Q: Which surface of the target, a bacterial malectin domain-containing protein, does this 66-residue minibinder cover?

Target sequence: MKRNFFFTALVTTTVLLVLSSPAFAGSLDVRVNAGASAPYTDKAGNTWQADKAYTKGNGFGFVGGDTVDRGSDVKIEGTADPRIYQTEHYAMDSFVAEVPNGTYTVRLHFAETYEDITFDGPRVFDVKIQGAEAVKDLDIAKAAGALKKAFVQETKGVQVSDGLLKIQFVSKQQNPAINGVEIVSE

Starting binder: MELTPQDEADLAEIRRLRALLQAAKASGDNSKAQQERRYPLPHRIEQIKFKIRLSREAAGLPEIPD

Modelled complex:
Amino acid sequence: MKRNFFFTALVTTTVLLVLSSPAFAGSLDVRVNAGASAPYTDKAGNTWQADKAYTKGNGFGFVGGDTVDRGSDVKIEGTADPRIYQTEHYAMDSFVAEVPNGTYTVRLHFAETYEDITFDGPRVFDVKIQGAEAVKDLDIAKAAGALKKAFVQETKGVQVSDGLLKIQFVSKQQNPAINGVEIVSE
Amino acid sequence: MELTPQDEADLAEIRRLRALLQAAKASGDNSKAQQERRYPLPHRIEQIKFKIRLSREAAGLPEIPD
């Protein structure tokens, strides 16, 4: 005579509570569409602020340089949000953001949209974040593999201890150029 | 600072381009056409600075300060 054992398996579902960090309480993400005169909401729903010059107390901005808007008809490859790359800040010395102390991921958005770059010679510059070399000898078109193609440079673990995050652009050949800056709390 | 005749010509061109850029910015015209017109000027200035640096390096001369 065989006895049947029924084992009831209790499946314990571990629910990971997504602990909402105090969302955005003084640790806000900074997204700037470089060269833009108006804010832009990207396809992920993030708002990119318009370009402005940095002055102490105004939150963020560029030091030096100028802007260009190439227009909404310029095709940009490698992105769902071509608008970010259709505007540009160029010939700048730096970008500064006033952010709470902490650790940040910085994403720098580039596309080489200057069509005459092949006649004028390469654009080559360094990028330093908090004084450390983030990119050496950046040629945007080479890094992206084409003109009018998005290239994103990401630096994690960026420390802020004096309330300022500083991004420096150092010309090697030609002037620097950038299309977008993201500074995101880790 | 010892300047070659080519250095003097190139520095004069940089001064000319800087004056054009300053005048364009002072005009207050921020139209797309003006943005596109002034865009090459800093680019051209840096190109000439790079040319000076390469030619002086090849001649064994010190760099010209900014």

A: Mostly strands and loops. The binder's second helix runs from the target's Asp66, Val68 and Arg70, across Tyr90 and Tyr114, to Asp120 and the stretch from Lys172 to Asn175. All structures here, and all verdicts on binding, are computed rather than measured. Every replacement is in the binder, and each mutant is built on and compared with the reference, the best design so far.

Q: How does Lys25→Arg + Arg44→Met + Phe50→Asp stack up against the starting design?

A: Far behind in predicted binding, with no reliable placement on the target. In the reference, Lys25 rests against the target's Asp66, Phe50 against its Gln173, and Arg44 has no steady partner. Trading a ring for a small acid may cost packing, but the three effects cannot be separated.

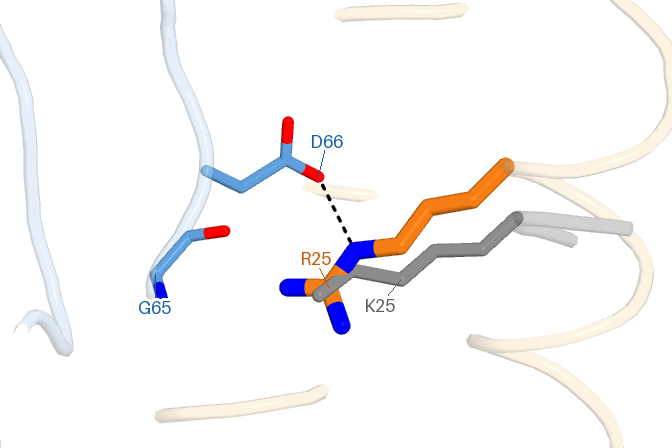
Lys25→Arg near the target's Gly65 and Asp66, with the old side chain gray, the new one orange and target residues blue. In every panel, a dashed line is a polar contact in that particular model; a bond that most other predictions lack is treated as absent in the text.

Q: Does Gln35→Tyr + Tyr39→Val make the binder stickier?

A: No, it is predicted to be much less sticky, and its position is uncertain. The original Gln35 hydrogen-bonds to the backbone of the target's Asp69. Tyr39 lies among the target's Val68, Tyr90 and Tyr114 and bonds to its Arg70, Glu88 and Arg123. Valine has no hydroxyl to offer those charged groups, which may contribute.

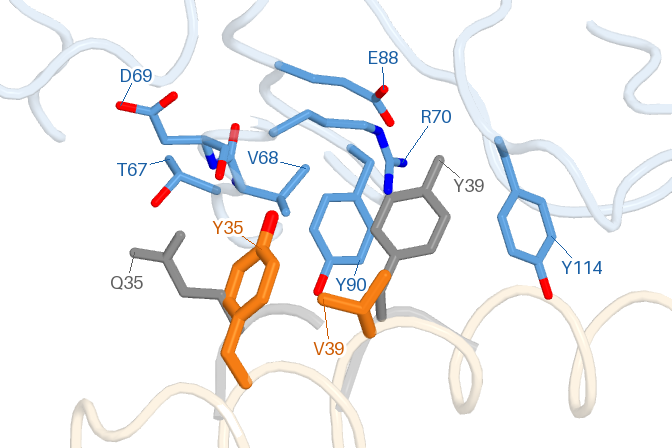
Gln35→Tyr + Tyr39→Val laid onto the reference pose, near the target's Val68, Asp69, Arg70 and Tyr90.

Q: Should Tyr39→Leu + Gln47→Glu + Arg53→Ser go into affinity maturation?

A: No; it seems to undermine predicted binding badly, and no trustworthy complex emerges. Leucine also lacks the hydroxyl. Glu47 would put an acid where glutamine meets the target's Asp120, inviting repulsion, and serine is probably too short to reach the target's Lys172 backbone as Arg53 does.

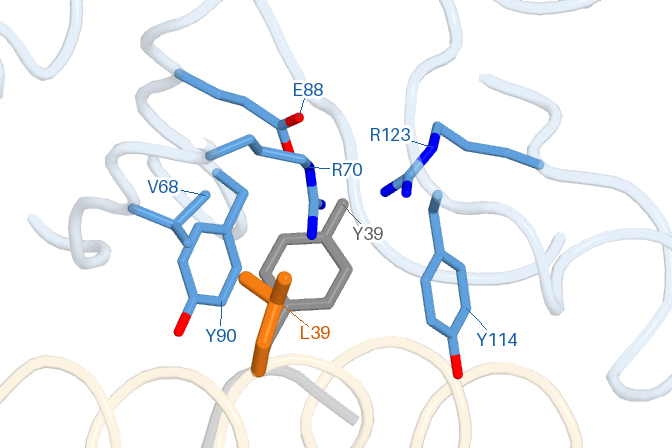
Tyr39→Leu laid onto the reference pose, among the target's Arg70, Glu88, Tyr90 and Tyr114.

Q: Where does Pro42→Arg + Glu46→Gln + Phe50→Tyr stand against the reference?

A: Behind it in modelled binding. Pro42 sits on the target's Tyr90 and Ala91; arginine keeps both and adds a salt bridge to Asp66. But the binder shifts: position 46 leaves the target's Gln174, position 50 moves from Gln173 to Lys172, and the binder's Lys25, Lys32 and Gln35 lose contacts. The gains apparently fail to offset that displacement.

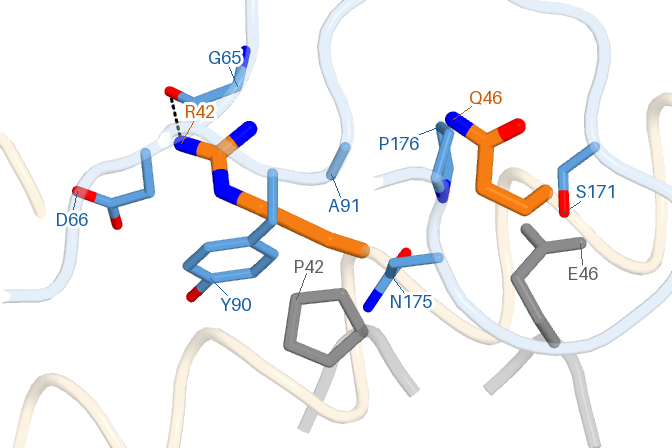
Pro42→Arg + Glu46→Gln with the target's Asp66, Tyr90, Ala91 and Asn175.

Q: Is the binder stickier with Gln35→Ile + Glu46→Phe?

A: No, far less sticky by prediction, with no dependable pose. Isoleucine cannot make glutamine's side-chain hydrogen bonds, and phenylalanine brings a hydrophobic ring to where Glu46 meets the target's polar Gln174 and Asn175. Either could be responsible.

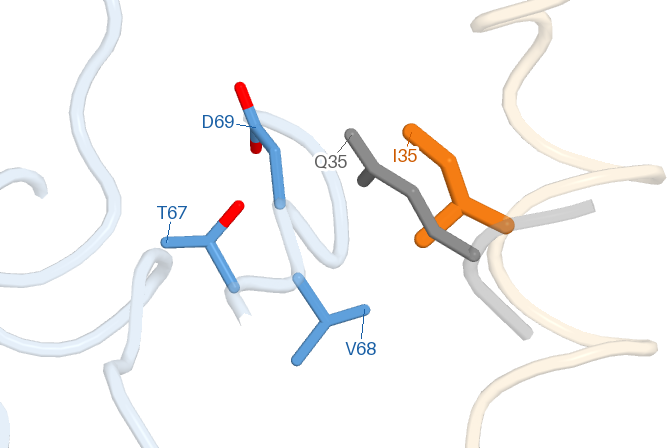
Gln35→Ile beside the target's Thr67, Val68 and Asp69.

Q: Does His43→Gln + Gln47→Asn belong in a maturation round?

A: Yes; it appears to boost computed binding and becomes the reference. Gln43 keeps histidine's packing on the target's Tyr114 and its bond to Gln174, loses touch with Asp120, and adds a backbone hydrogen bond with Asn175. The shorter Asn47 packs less but still bonds to the target's Asp120 backbone. Together, these amides may fit the polar patch more easily.

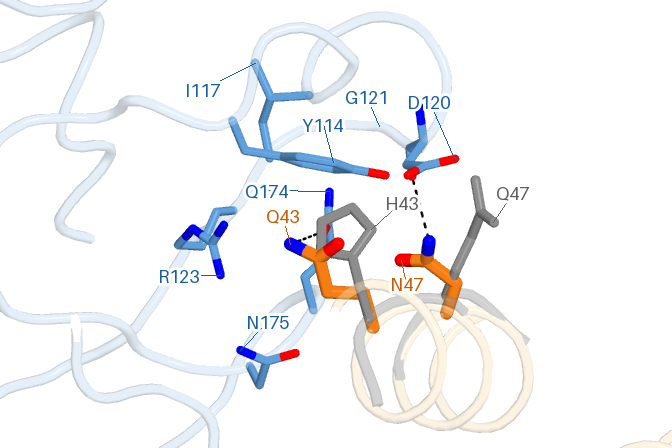
His43→Gln + Gln47→Asn with the target's Tyr114, Asp120, Gln174 and Asn175.

Q: How does Lys25→Leu + Glu46→Asp + Arg53→Val compare?

A: It trails the reference in predicted binding. Leu25 only grazes the target's Asp66, the shortened Asp46 hardly reaches Gln174 and Asn175, and Val53 loses the bond to the Lys172 backbone. The binder's Lys32 and Gln43 each lose a hydrogen bond too, suggesting a general loosening.

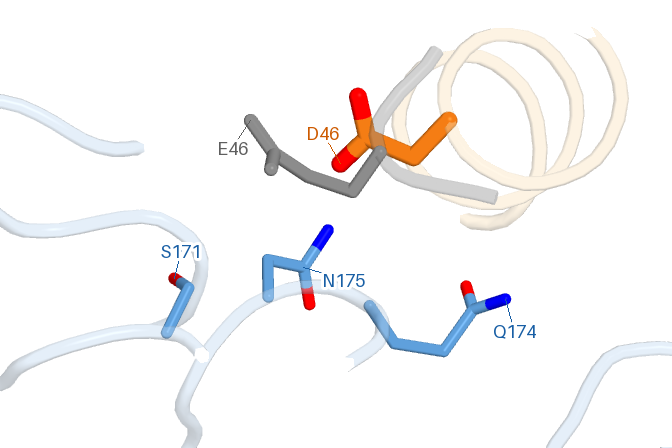
Glu46→Asp near the target's Ser171, Gln174 and Asn175.

Q: Does Pro42→Ser + Asn47→Thr tighten the grip?

A: Yes, the mutant is expected to be stickier, and it takes over as the reference. Ser42 exchanges proline's packing for a hydrogen bond to the target's Asn175, while Thr47 bonds to Gln174 instead of the Asp120 backbone. The binder's Gln43 now bonds to Gln174 through its backbone and Asn175 through its side chain. Small hydroxyls plausibly suit these target amides, and removing proline may also ease the helix.

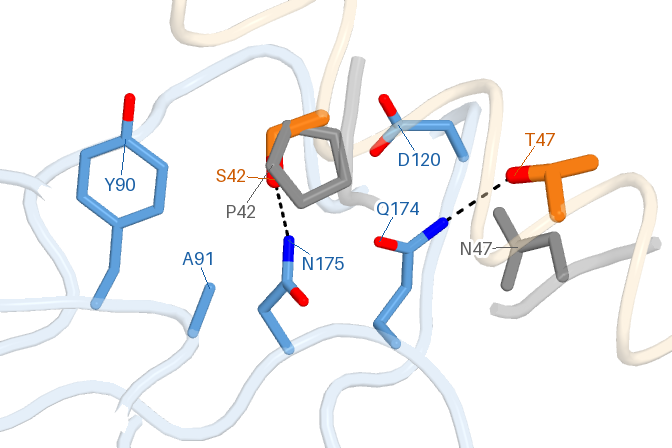
Pro42→Ser + Asn47→Thr with the target's Tyr90, Asp120, Gln174 and Asn175.

Q: Should Glu46→Gln + Phe50→Tyr be taken forward?

A: No; it seems to weaken predicted binding. Gln46 keeps the target's Gln174 and adds a bond to Asn175, Tyr50 stays on Gln173, and the binder's Tyr39 loses packing on Glu88. These contacts don't readily explain the decline.

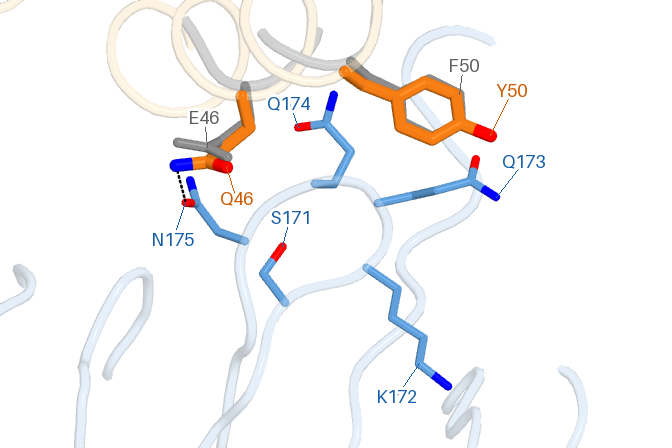
Glu46→Gln + Phe50→Tyr along the target's Ser171 to Asn175.

Q: How does Gln43→Met + Thr47→Val measure up?

A: Roughly level in computed binding, so the reference stays. Met43 retains packing on the target's Tyr114 and Gln174, along with the backbone bond, but gives up the side-chain bonds. Val47 swaps its bond to Gln174 for packing on Asp120. Similar shapes can apparently stand in for these polar groups.

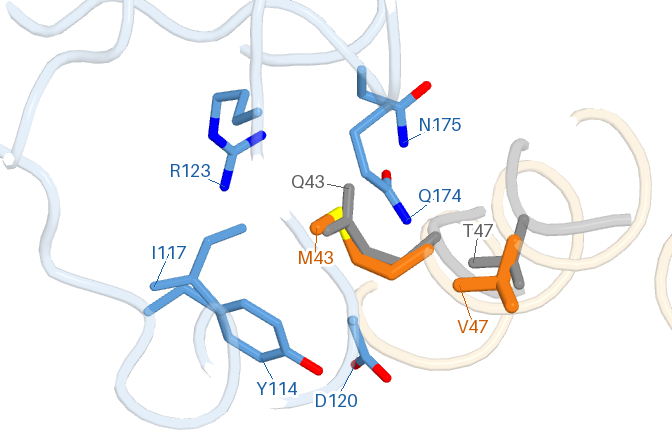
Gln43→Met + Thr47→Val with the target's Tyr114, Asp120 and Gln174.

Q: Does Gln35→Trp + Phe50→Gln add stickiness?

A: No, it is modelled as about equally sticky and is not kept. Trp35 loses the bond to the target's Asp69 but spreads over Val68, Arg70, Tyr90 and Tyr114. Gln50 moves from Gln173 to Ser171 and Lys172. As the binder shifts, its Asn30 picks up the target's Thr67, while its Tyr39 lets go of Val68 and Arg70. Gains and losses seem to cancel.

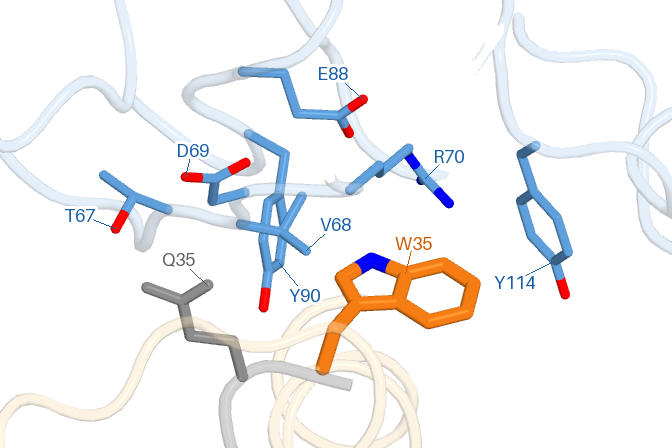
Gln35→Trp with the target's Val68, Arg70, Tyr90 and Tyr114.

Q: Is Lys25→Pro + Glu46→Ile worth including in maturation?

A: No; predicted binding drops sharply. Pro25 loses an already faint contact and may disrupt the binder's first helix. Ile46 packs on the target's Gln174 and Asn175, and Phe50 gains some packing, but the binder's Gln43 loses its backbone bond to Gln174. The branched isoleucine might unsettle that polar region.

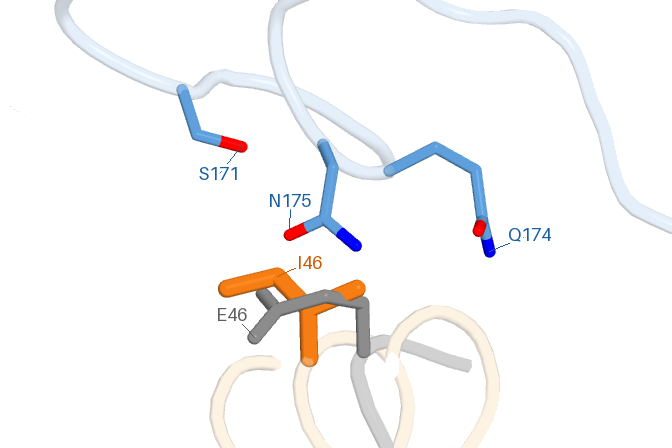
Glu46→Ile beside the target's Ser171, Gln174 and Asn175.

Q: How does Tyr39→Ser + Pro40→Val + Glu46→Gln stack up?

A: Ahead in predicted binding, making it the new reference. Ser39 gives up the target's Glu88, Tyr114 and Arg123, but keeps Val68, Tyr90 and the bond to Arg70, and adds a backbone bond to Tyr90. Val40 just brushes Tyr114 and Asp116, and Gln46 stays on Gln174. The binder's Arg44 now forms a salt bridge with the target's Asp116 and packs on Phe119. Shedding a bulky ring and a proline may let the helix settle differently, though no single replacement can be credited.

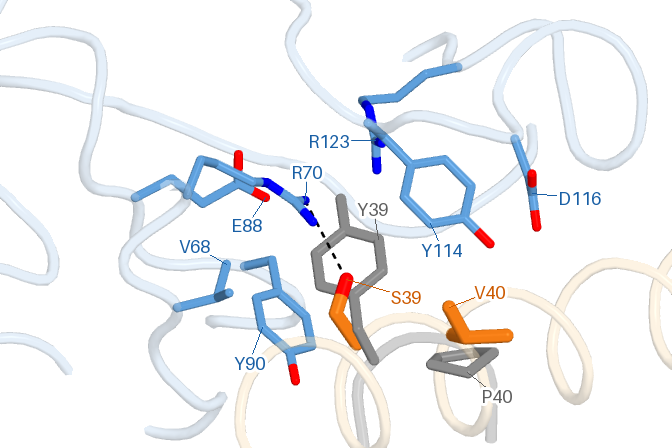
Tyr39→Ser + Pro40→Val with the target's Val68, Arg70, Tyr90, Tyr114 and Asp116.

Q: Does Lys32→Thr + Gln35→Arg + Gln46→Leu make it stickier?

A: No, much less sticky in the prediction. Thr32 loses the target's Arg70, Arg35 loses Val68 and Asp69, and Leu46 scarcely meets Gln174. Repulsion between the new arginine and the target's Arg70 is one possible cause.

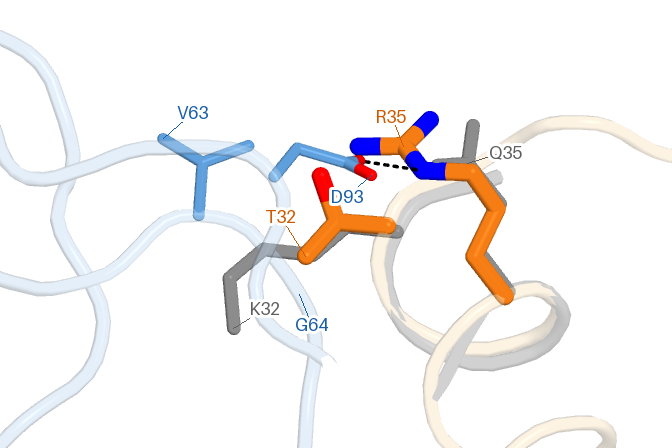
Lys32→Thr + Gln35→Arg, with the old binder laid onto the new pose, near the target's Val63, Gly64 and Asp93.

Q: Should Lys32→Arg + Glu36→Met go into maturation?

A: It is optional; computed binding seems unaffected, and the reference stands. Met36 replaces a salt bridge to the target's Arg70 with packing on Arg70 and Val68. Arg32 leaves Arg70 for Gly71 and a salt bridge with Asp73, perhaps compensating.

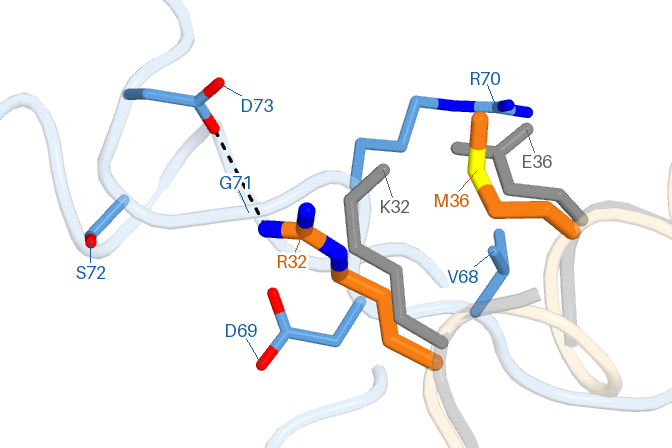
Lys32→Arg + Glu36→Met with the target's Val68, Arg70, Gly71 and Asp73.

Q: Where does Val40→Gly + Gln43→His land against the reference?

A: About even in predicted binding, so it is not adopted. Position 40 remains marginal. His43 keeps the target's Tyr114, Arg123 and Gln174, trading Asn175 for Tyr90. The binder's Arg44 loses Asp116, Phe119 and Asp120, so those contacts alone probably don't account for the reference's advantage.

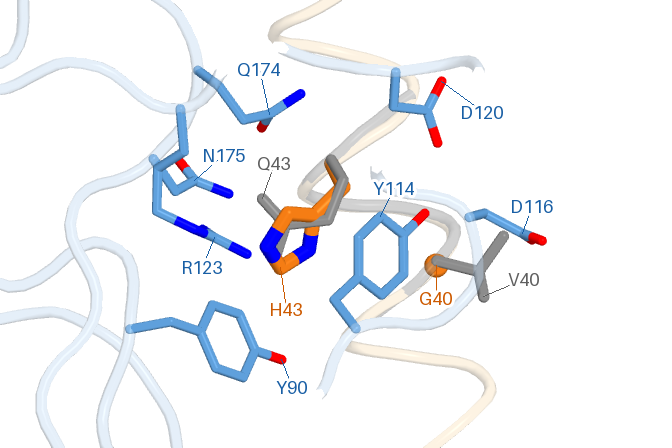
Val40→Gly + Gln43→His with the target's Tyr90, Tyr114, Arg123 and Gln174.

Q: Which design is best overall?

A: The one carrying Tyr39→Ser + Pro40→Val + Pro42→Ser + His43→Gln + Glu46→Gln + Gln47→Thr. It is predicted to bind far better than the start, with a confidently modelled interface.

Its sequence: MELTPQDEADLAEIRRLRALLQAAKASGDNSKAQQERRSVLSQRIQTIKFKIRLSREAAGLPEIPD

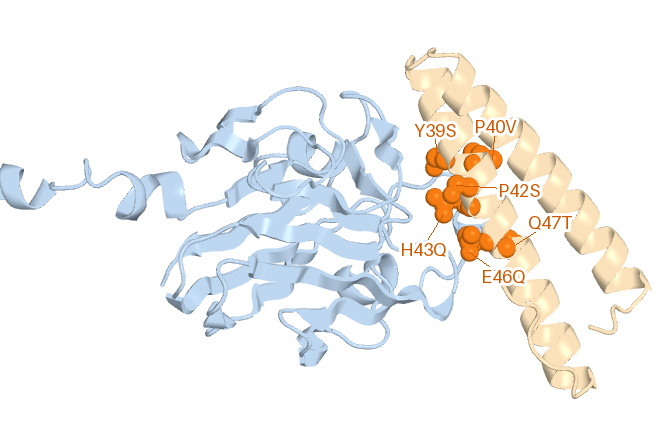
The whole final complex, with the target pale blue, the binder pale orange and the side chains that differ from the start as orange spheres.

Q: What does this target want from a binder?

A: The predictions favor a helix with small hydroxyl side chains along its contact face: Ser39 against the target's Arg70 and Tyr90, Ser42 at Asn175, and Thr47 at Asp120 and Gln174. Binder position 43 suits a longer side chain that packs on the target's Tyr114 and Gln174, and position 46 suits glutamine or glutamate. At the edges, the binder's Gln35 bonds to the Asp69 backbone, its Phe50 rests on Gln173, and its Arg38 and Arg44 pair with target aspartates.

In combinations, the predictions tolerate Met43 with Val47, Trp35 with Gln50, and Arg32 with Met36. They disfavor mutants carrying valine or leucine at 39, hydrophobic residues or aspartate at 46, tyrosine or aspartate at 50, and tyrosine, isoleucine or arginine at 35. Since every replacement came with others, these are tendencies rather than rules for single residues.